Editing a nanobody against a YwbE family protein

Target, a YwbE family protein: MGPERQATTRSAIKAGITVDVVQKQDQRSGTLTRGVVSAILTNSATHPHGIKVRLTDGRVGRVQAIINTGADAGQKS

Starting nanobody, numbered sequentially along the chain: QVQLVESGGGLVQAGGSLRLSCTASGRTSSIYRVAWFRQAPGKEREFLATVFWSSGRTYYMDSVKGRFTISRDKGKNTVYLQMDSLKPEDTAVYYCTADTPEELTWIYWGQGTQVTVSS

Predicted structure:
Amino acid sequence: MGPERQATTRSAIKAGITVDVVQKQDQRSGTLTRGVVSAILTNSATHPHGIKVRLTDGRVGRVQAIINTGADAGQKS
Amino acid sequence: QVQLVESGGGLVQAGGSLRLSCTASGRTSSIYRVAWFRQAPGKEREFLATVFWSSGRTYYMDSVKGRFTISRDKGKNTVYLQMDSLKPEDTAVYYCTADTPEELTWIYWGQGTQVTVSS
Repeated sequence: MGPERQATTRSAIKAGITVDVVQKQDQRSGTLTRGVVSAILTNSATHPHGIKVRLTDGRVGRVQAIINTGADAGQKS
Repeated sequence: QVQLVESGGGLVQAGGSLRLSCTASGRTSSIYRVAWFRQAPGKEREFLATVFWSSGRTYYMDSVKGRFTISRDKGKNTVYLQMDSLKPEDTAVYYCTADTPEELTWIYWGQGTQVTVSS
């Protein structure tokens, strides 16, 4: 599985990774929200609009990009 | 410091096709995503589609999904919007825009290119 498809595949996402998500209210603007995954909300193995997650601050959105897989401090800048 | 220039707009009959180009210059390595918006007279700007510069992953609004295709050519620093099955309601100024990893919203904008779809 290529890295470009990771946002739509449930198995590529786990709690603790940093992602960019689109929240429902931002779909019309295209604005993304960066945060750390706390829970995976999509039950299916794939979703074409991105895997739905809850972030650690409580916000919910569909993953559009995976930024890092955990401990990489260099990616926060 | 990213400059964006759109081209390819014009007059086309309903049912026709048109391809827009957006060429980026300057600090193009800072680009995270490129998107197309449009604005018809008297209306708010409408987000249409976006492409991630590195991965090529795309996202489309439902209003254009299936009719418009966004793509990018990294070697030419260019993003395209292929518009098919055009309707008079697609008449608008079309804008290319970009964001950065530090700003997750649209901060660089082109001047726009006019698309007019006649019935």

Nothing here has been tested at the bench: all structures and binding outcomes are computed predictions.

What happens when the binder takes two CDR2 edits, F52->I and Y59->R?

Result: The pair is predicted to improve binding. F52 lies against target L32, Q64 and A65, whereas the smaller I52 only grazes Q64 and A65, and binder Y32 now meets L32. Y59 hardly reaches the target, but the long, flexible R59 hydrogen-bonds to the backbone of target Q27. That bond may help, though neither edit is tested alone. This candidate becomes the parent sequence, the best design so far and the base for further edits.

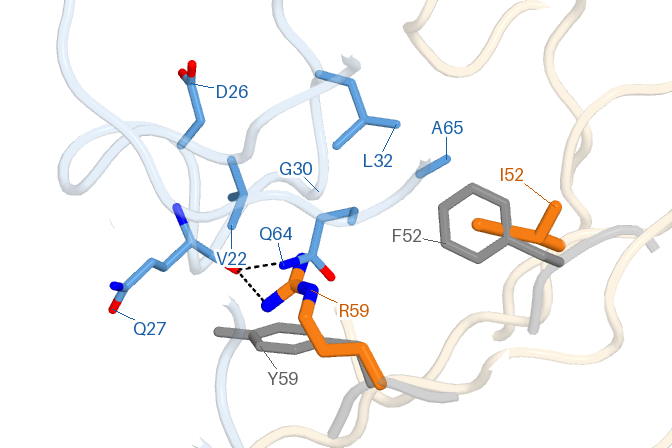
F52->I and Y59->R near target Q27, L32, Q64 and A65, with old side chains gray, new ones orange and target residues blue. These views use one predicted model apiece and draw its polar contacts as dashes; a bond that most other predictions lack is treated as absent in the text.

How does R57->W, also in CDR2, affect binding?

Result: The modelled interface deteriorates sharply. R57 rests against target E4, A7 and Q64 and hydrogen-bonds to Q64. Tryptophan is rigid, bulky and uncharged, and in this sequence it leaves the nanobody without a reliable placement. The parent sequence stays.

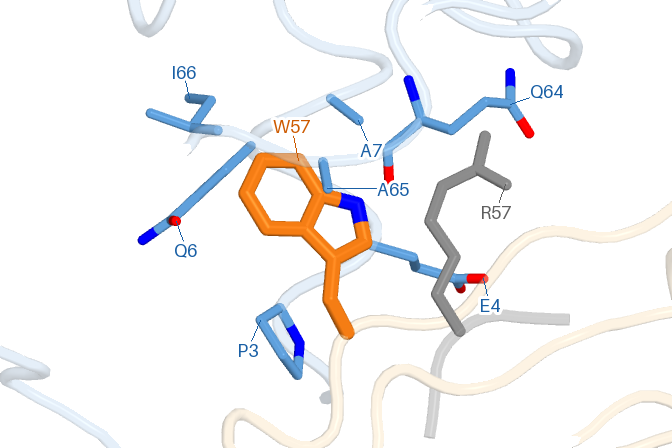
R57->W near target E4, A7 and Q64.

What does P101->R do in CDR3?

Result: This candidate is predicted to bind far worse, and its position on the target is uncertain. P101 only brushes target R34. An arginine here could repel R34, and removing proline may also loosen the loop.

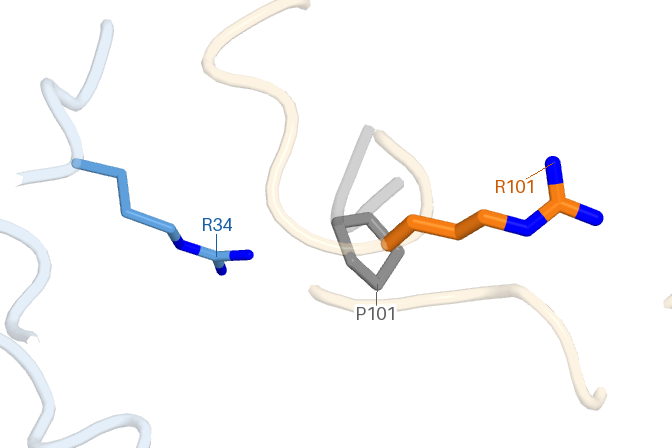
P101->R beside target R34, with the candidate laid onto the parent's pose.

And P101->V?

Result: Valine is predicted to impair binding, though less severely. Its backbone hydrogen-bonds to target R34 and binder S55 gains contact with target E4, but two CDR3 hydrogen bonds disappear: L104 to target L32, backbone to backbone, and T105 to target T31. Since an uncharged replacement also loses ground, proline probably helps shape the loop. P101 is kept.

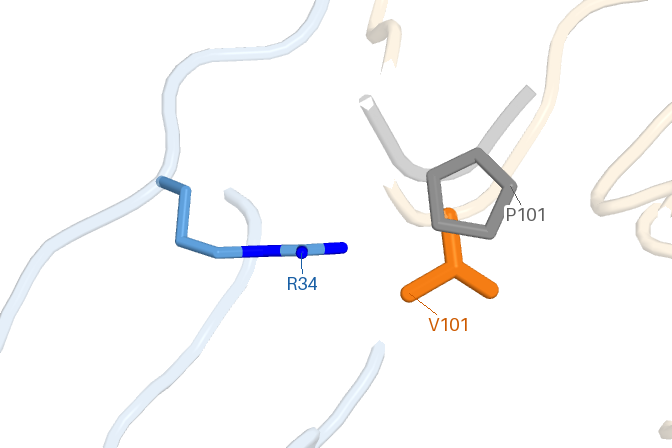
P101->V beside target R34.

What follows from combining I52->F with R57->W?

Result: The modelled interface improves. F52 again covers target L32, Q64 and A65. W57 lies against target E4 and Q64 and hydrogen-bonds to E4, replacing arginine's bond to Q64. The gain comes despite the loss of R59's bond to target Q27 and of the contacts from binder Y32 to target L32 and binder M61 to target R28.

This candidate differs from the earlier W57 candidate only at position 52, so tryptophan fares much better alongside phenylalanine than isoleucine. Perhaps the ring supports it. The new parent sequence carries F52, W57 and R59.

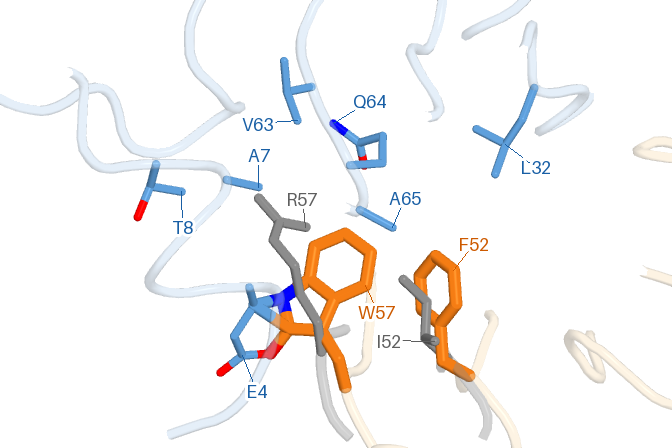
I52->F and R57->W near target E4, L32, Q64 and A65.

In CDR1, what is the effect of Y32->S?

Result: Predicted binding falls steeply. Y32 both leans on target D20 and hydrogen-bonds to it. Serine also has a hydroxyl, but it is probably too short to reach, and it makes no lasting contact. New contacts elsewhere, including binder W57 with target T8 and the P101 backbone with target R34, do not compensate.

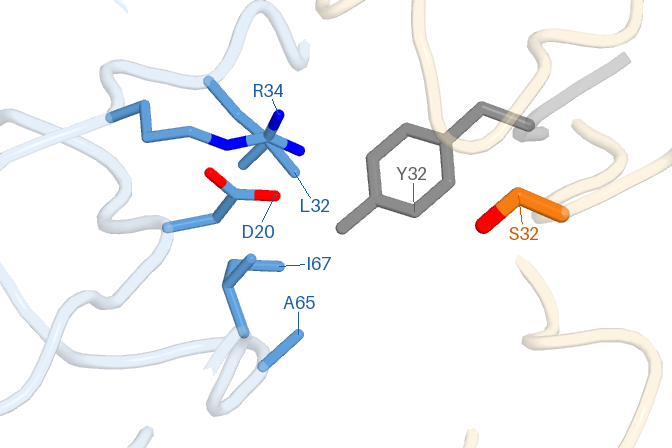
Y32->S near target D20, L32 and R34.

How does the isomer swap L104->I fare in CDR3?

Result: It is predicted to impair binding greatly. Like leucine, I104 sits against target L32 and R34, but the backbone hydrogen bond with L32 is gone, and neighboring T105 loses its hold on target T31. Isoleucine branches closer to the main chain, which may push this stretch out of alignment. Keeping the same hydrophobic contacts is not enough.

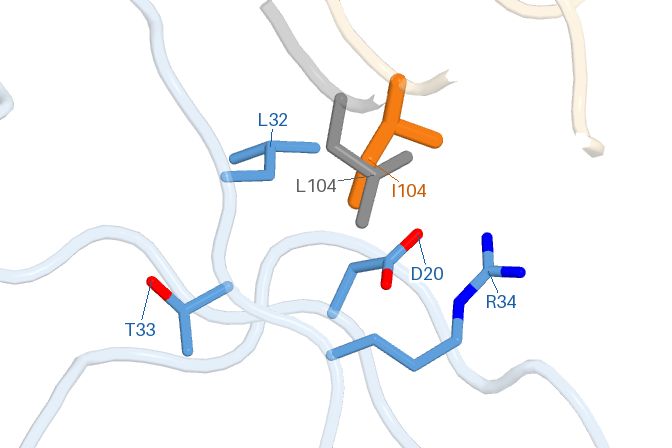
L104->I near target L32, T33 and R34.

What about Y32->R?

Result: The candidate is predicted to bind much worse. R32 replaces tyrosine's contacts with a salt bridge to target D20, but it also brings positive charge close to target R34, and binder F52 loses contact with target A65. Repulsion and the missing ring plausibly outweigh the salt bridge.

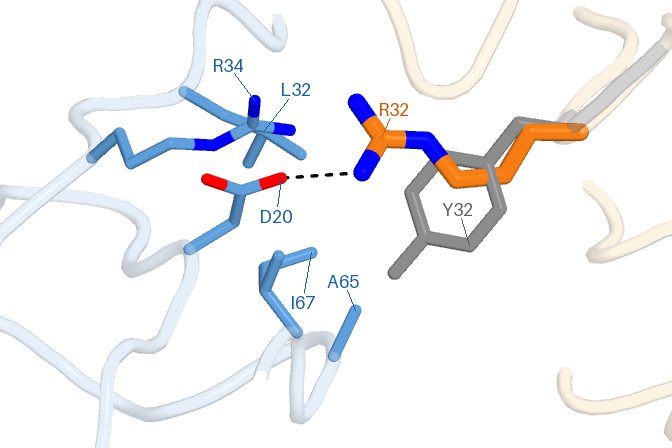
Y32->R near target D20 and R34, with the parent laid onto the candidate's pose.

What changes with L104->N?

Result: The modelled interface deteriorates badly, and no dependable binding arrangement emerges. Asparagine is near leucine in size but polar, so it likely suits target L32 and the hydrocarbon stem of R34 poorly. With the isoleucine result, this suggests that position 104 needs both hydrophobicity and a particular shape.

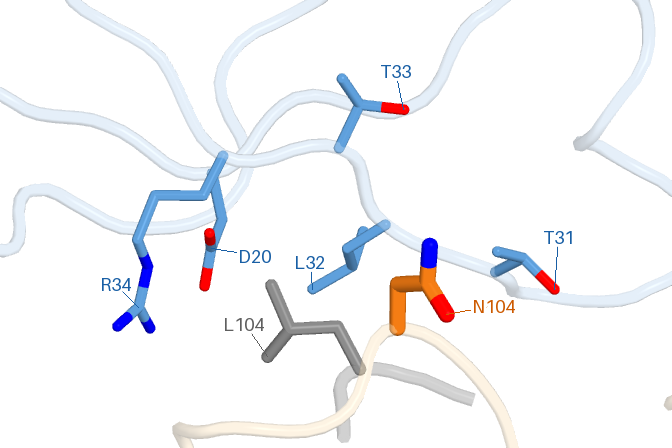
L104->N near target L32 and R34.

How do R59->Y in CDR2 and T105->E in CDR3 act together?

Result: They are predicted to impair binding severely, leaving the complex ill-defined. In the parent sequence R59 only skims target V22, Q27 and Q64, while T105 nestles against target T31 and hydrogen-bonds to it. Glutamate is longer, charged and lacks threonine's hydroxyl. It is the likelier cause, since the starting design accommodates Y59, but the edits are not separated.

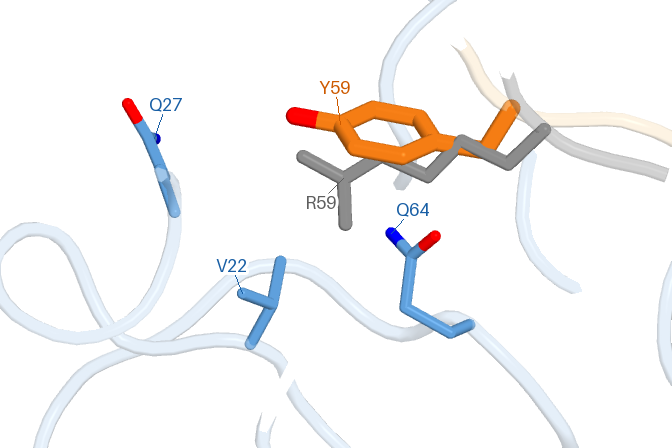
R59->Y near target V22, Q27 and Q64.

What comes of pairing W57->M with L104->I?

Result: This candidate is predicted to bind far worse. M57 touches target A7 and Q64 but lacks tryptophan's contact and hydrogen bond with E4. I104 again keeps its side-chain contacts while the backbone bond to target L32 and T105's hold on target T31 vanish. L104->I alone already causes a large drop, so little can be concluded about methionine.

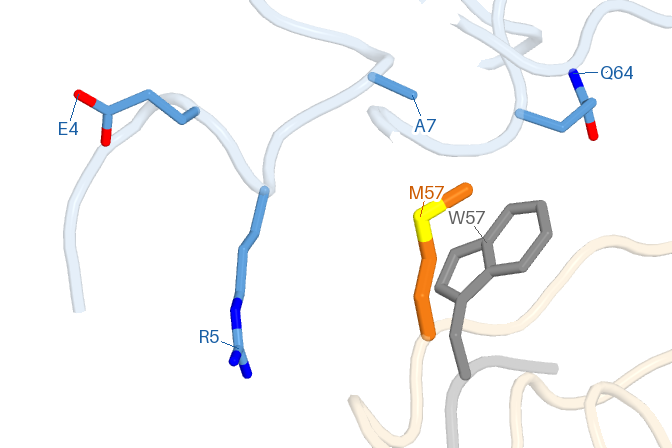
W57->M near target E4, A7 and Q64.

What if Y32->D is joined by P101->K?

Result: Predicted binding drops heavily, and the nanobody cannot be placed with confidence. Aspartate would face target D20 in place of tyrosine's hydrogen bond, and lysine would lie near target R34 in place of proline's light touch. Either pairing of like charges could hurt, as could losing the original side chains.

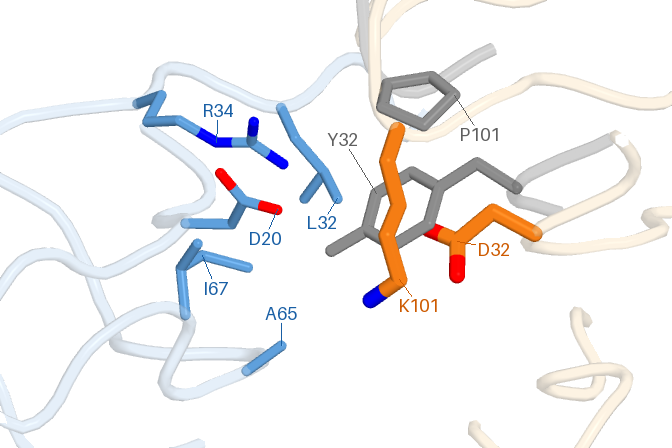
Y32->D and P101->K near target D20 and R34.

How does the binder respond to Y32->K with W57->L?

Result: The modelled interface deteriorates greatly, with no trustworthy structure to inspect. Lysine might pair with target D20, but like arginine it would put positive charge near target R34. Leucine cannot supply W57's hydrogen bond to target E4. Both edits remove an aromatic ring, and their separate costs are unknown.

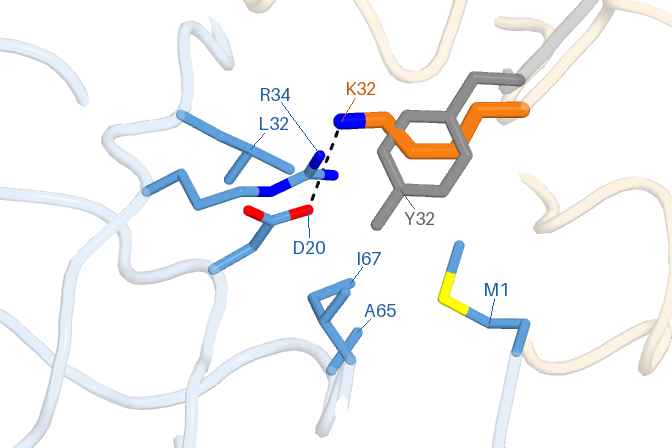
Y32->K near target D20, L32 and R34.

What does S55->G do in CDR2?

Result: The edit is predicted to improve binding. S55 touches target P3, while glycine has no side chain and makes no persistent contact. The gains appear elsewhere: binder Y32 reaches target E4, and W57 trades its packing against target Q64 for R5 and Q6. Glycine may provide room or backbone freedom for the target's N-terminal loop to settle against these rings. G55 joins the parent sequence.

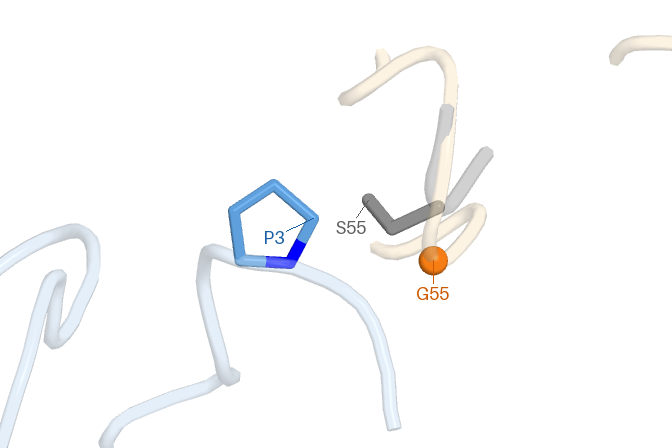
S55->G beside target P3.

What is the effect of Y32->N with L104->R?

Result: The candidate is predicted to bind much worse, and its docking is unresolved. Y32 now spans target E4 and D20, a reach that asparagine probably lacks. Arginine replaces the leucine lying against target L32 and R34, bringing a like charge toward R34. Either edit could account for the loss.

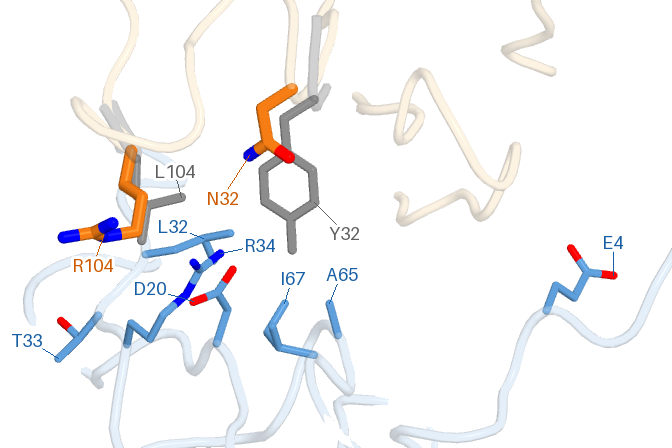
Y32->N and L104->R near target E4, D20, L32 and R34.

And Y32->F with L104->F?

Result: These edits are predicted to impair binding strongly, and no convincing complex forms in the model. F32 keeps the ring but lacks the hydroxyl to bond with target D20. F104 stays hydrophobic but may be too bulky for the backbone pairing with target L32. Because they come together, the hydroxyl's own importance remains unsettled.

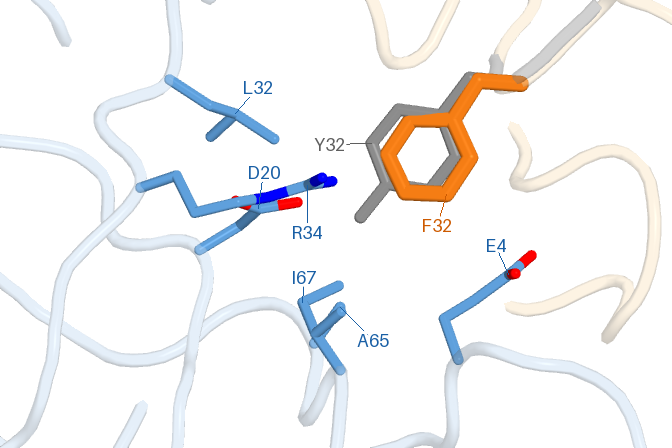
Y32->F near target E4 and D20, with the candidate laid onto the parent's pose.

The best design carries S55->G, R57->W and Y59->R. It is predicted to bind far better than the starting nanobody, and its modelled interface is moderately confident.

Its sequence is: QVQLVESGGGLVQAGGSLRLSCTASGRTSSIYRVAWFRQAPGKEREFLATVFWSGGWTRYMDSVKGRFTISRDKGKNTVYLQMDSLKPEDTAVYYCTADTPEELTWIYWGQGTQVTVSS

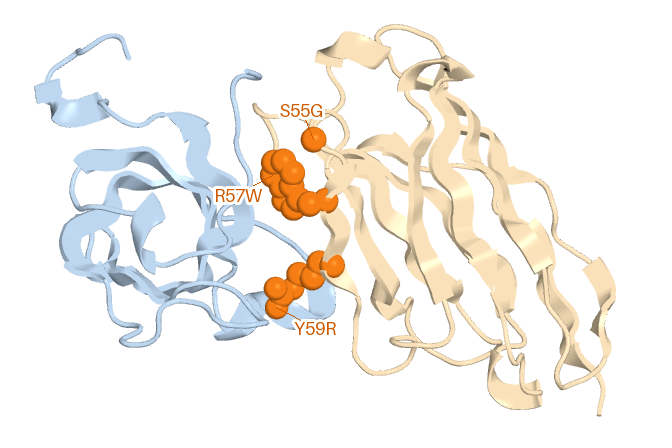
The whole final complex, with the target pale blue, the binder pale orange and side chains that differ from the start as orange spheres.

Against this target, the predictions favor a CDR3 that keeps its alignment. Leucine at 104 covers target L32 and R34 and pairs with the L32 backbone, threonine at 105 hydrogen-bonds to target T31, and proline at 101 probably holds the loop in shape. In CDR1 they favor tyrosine at 32, with the reach and hydroxyl to engage target D20. Binder R33, F47 and W106, never varied, line the target's R28 to L32 stretch, with R33 and W106 bonding to its backbone.

In CDR2, the favored combination is aromatic F52 against target Q64 and A65, tiny G55, broad W57 across target E4 to Q6 and bonded to the Q64 backbone, and long, polar R59 hydrogen-bonded to Q64. The predictions argue against W57 alongside I52, short or charged residues at 32, polar or β-branched residues at 104, and added positive charge near target R34.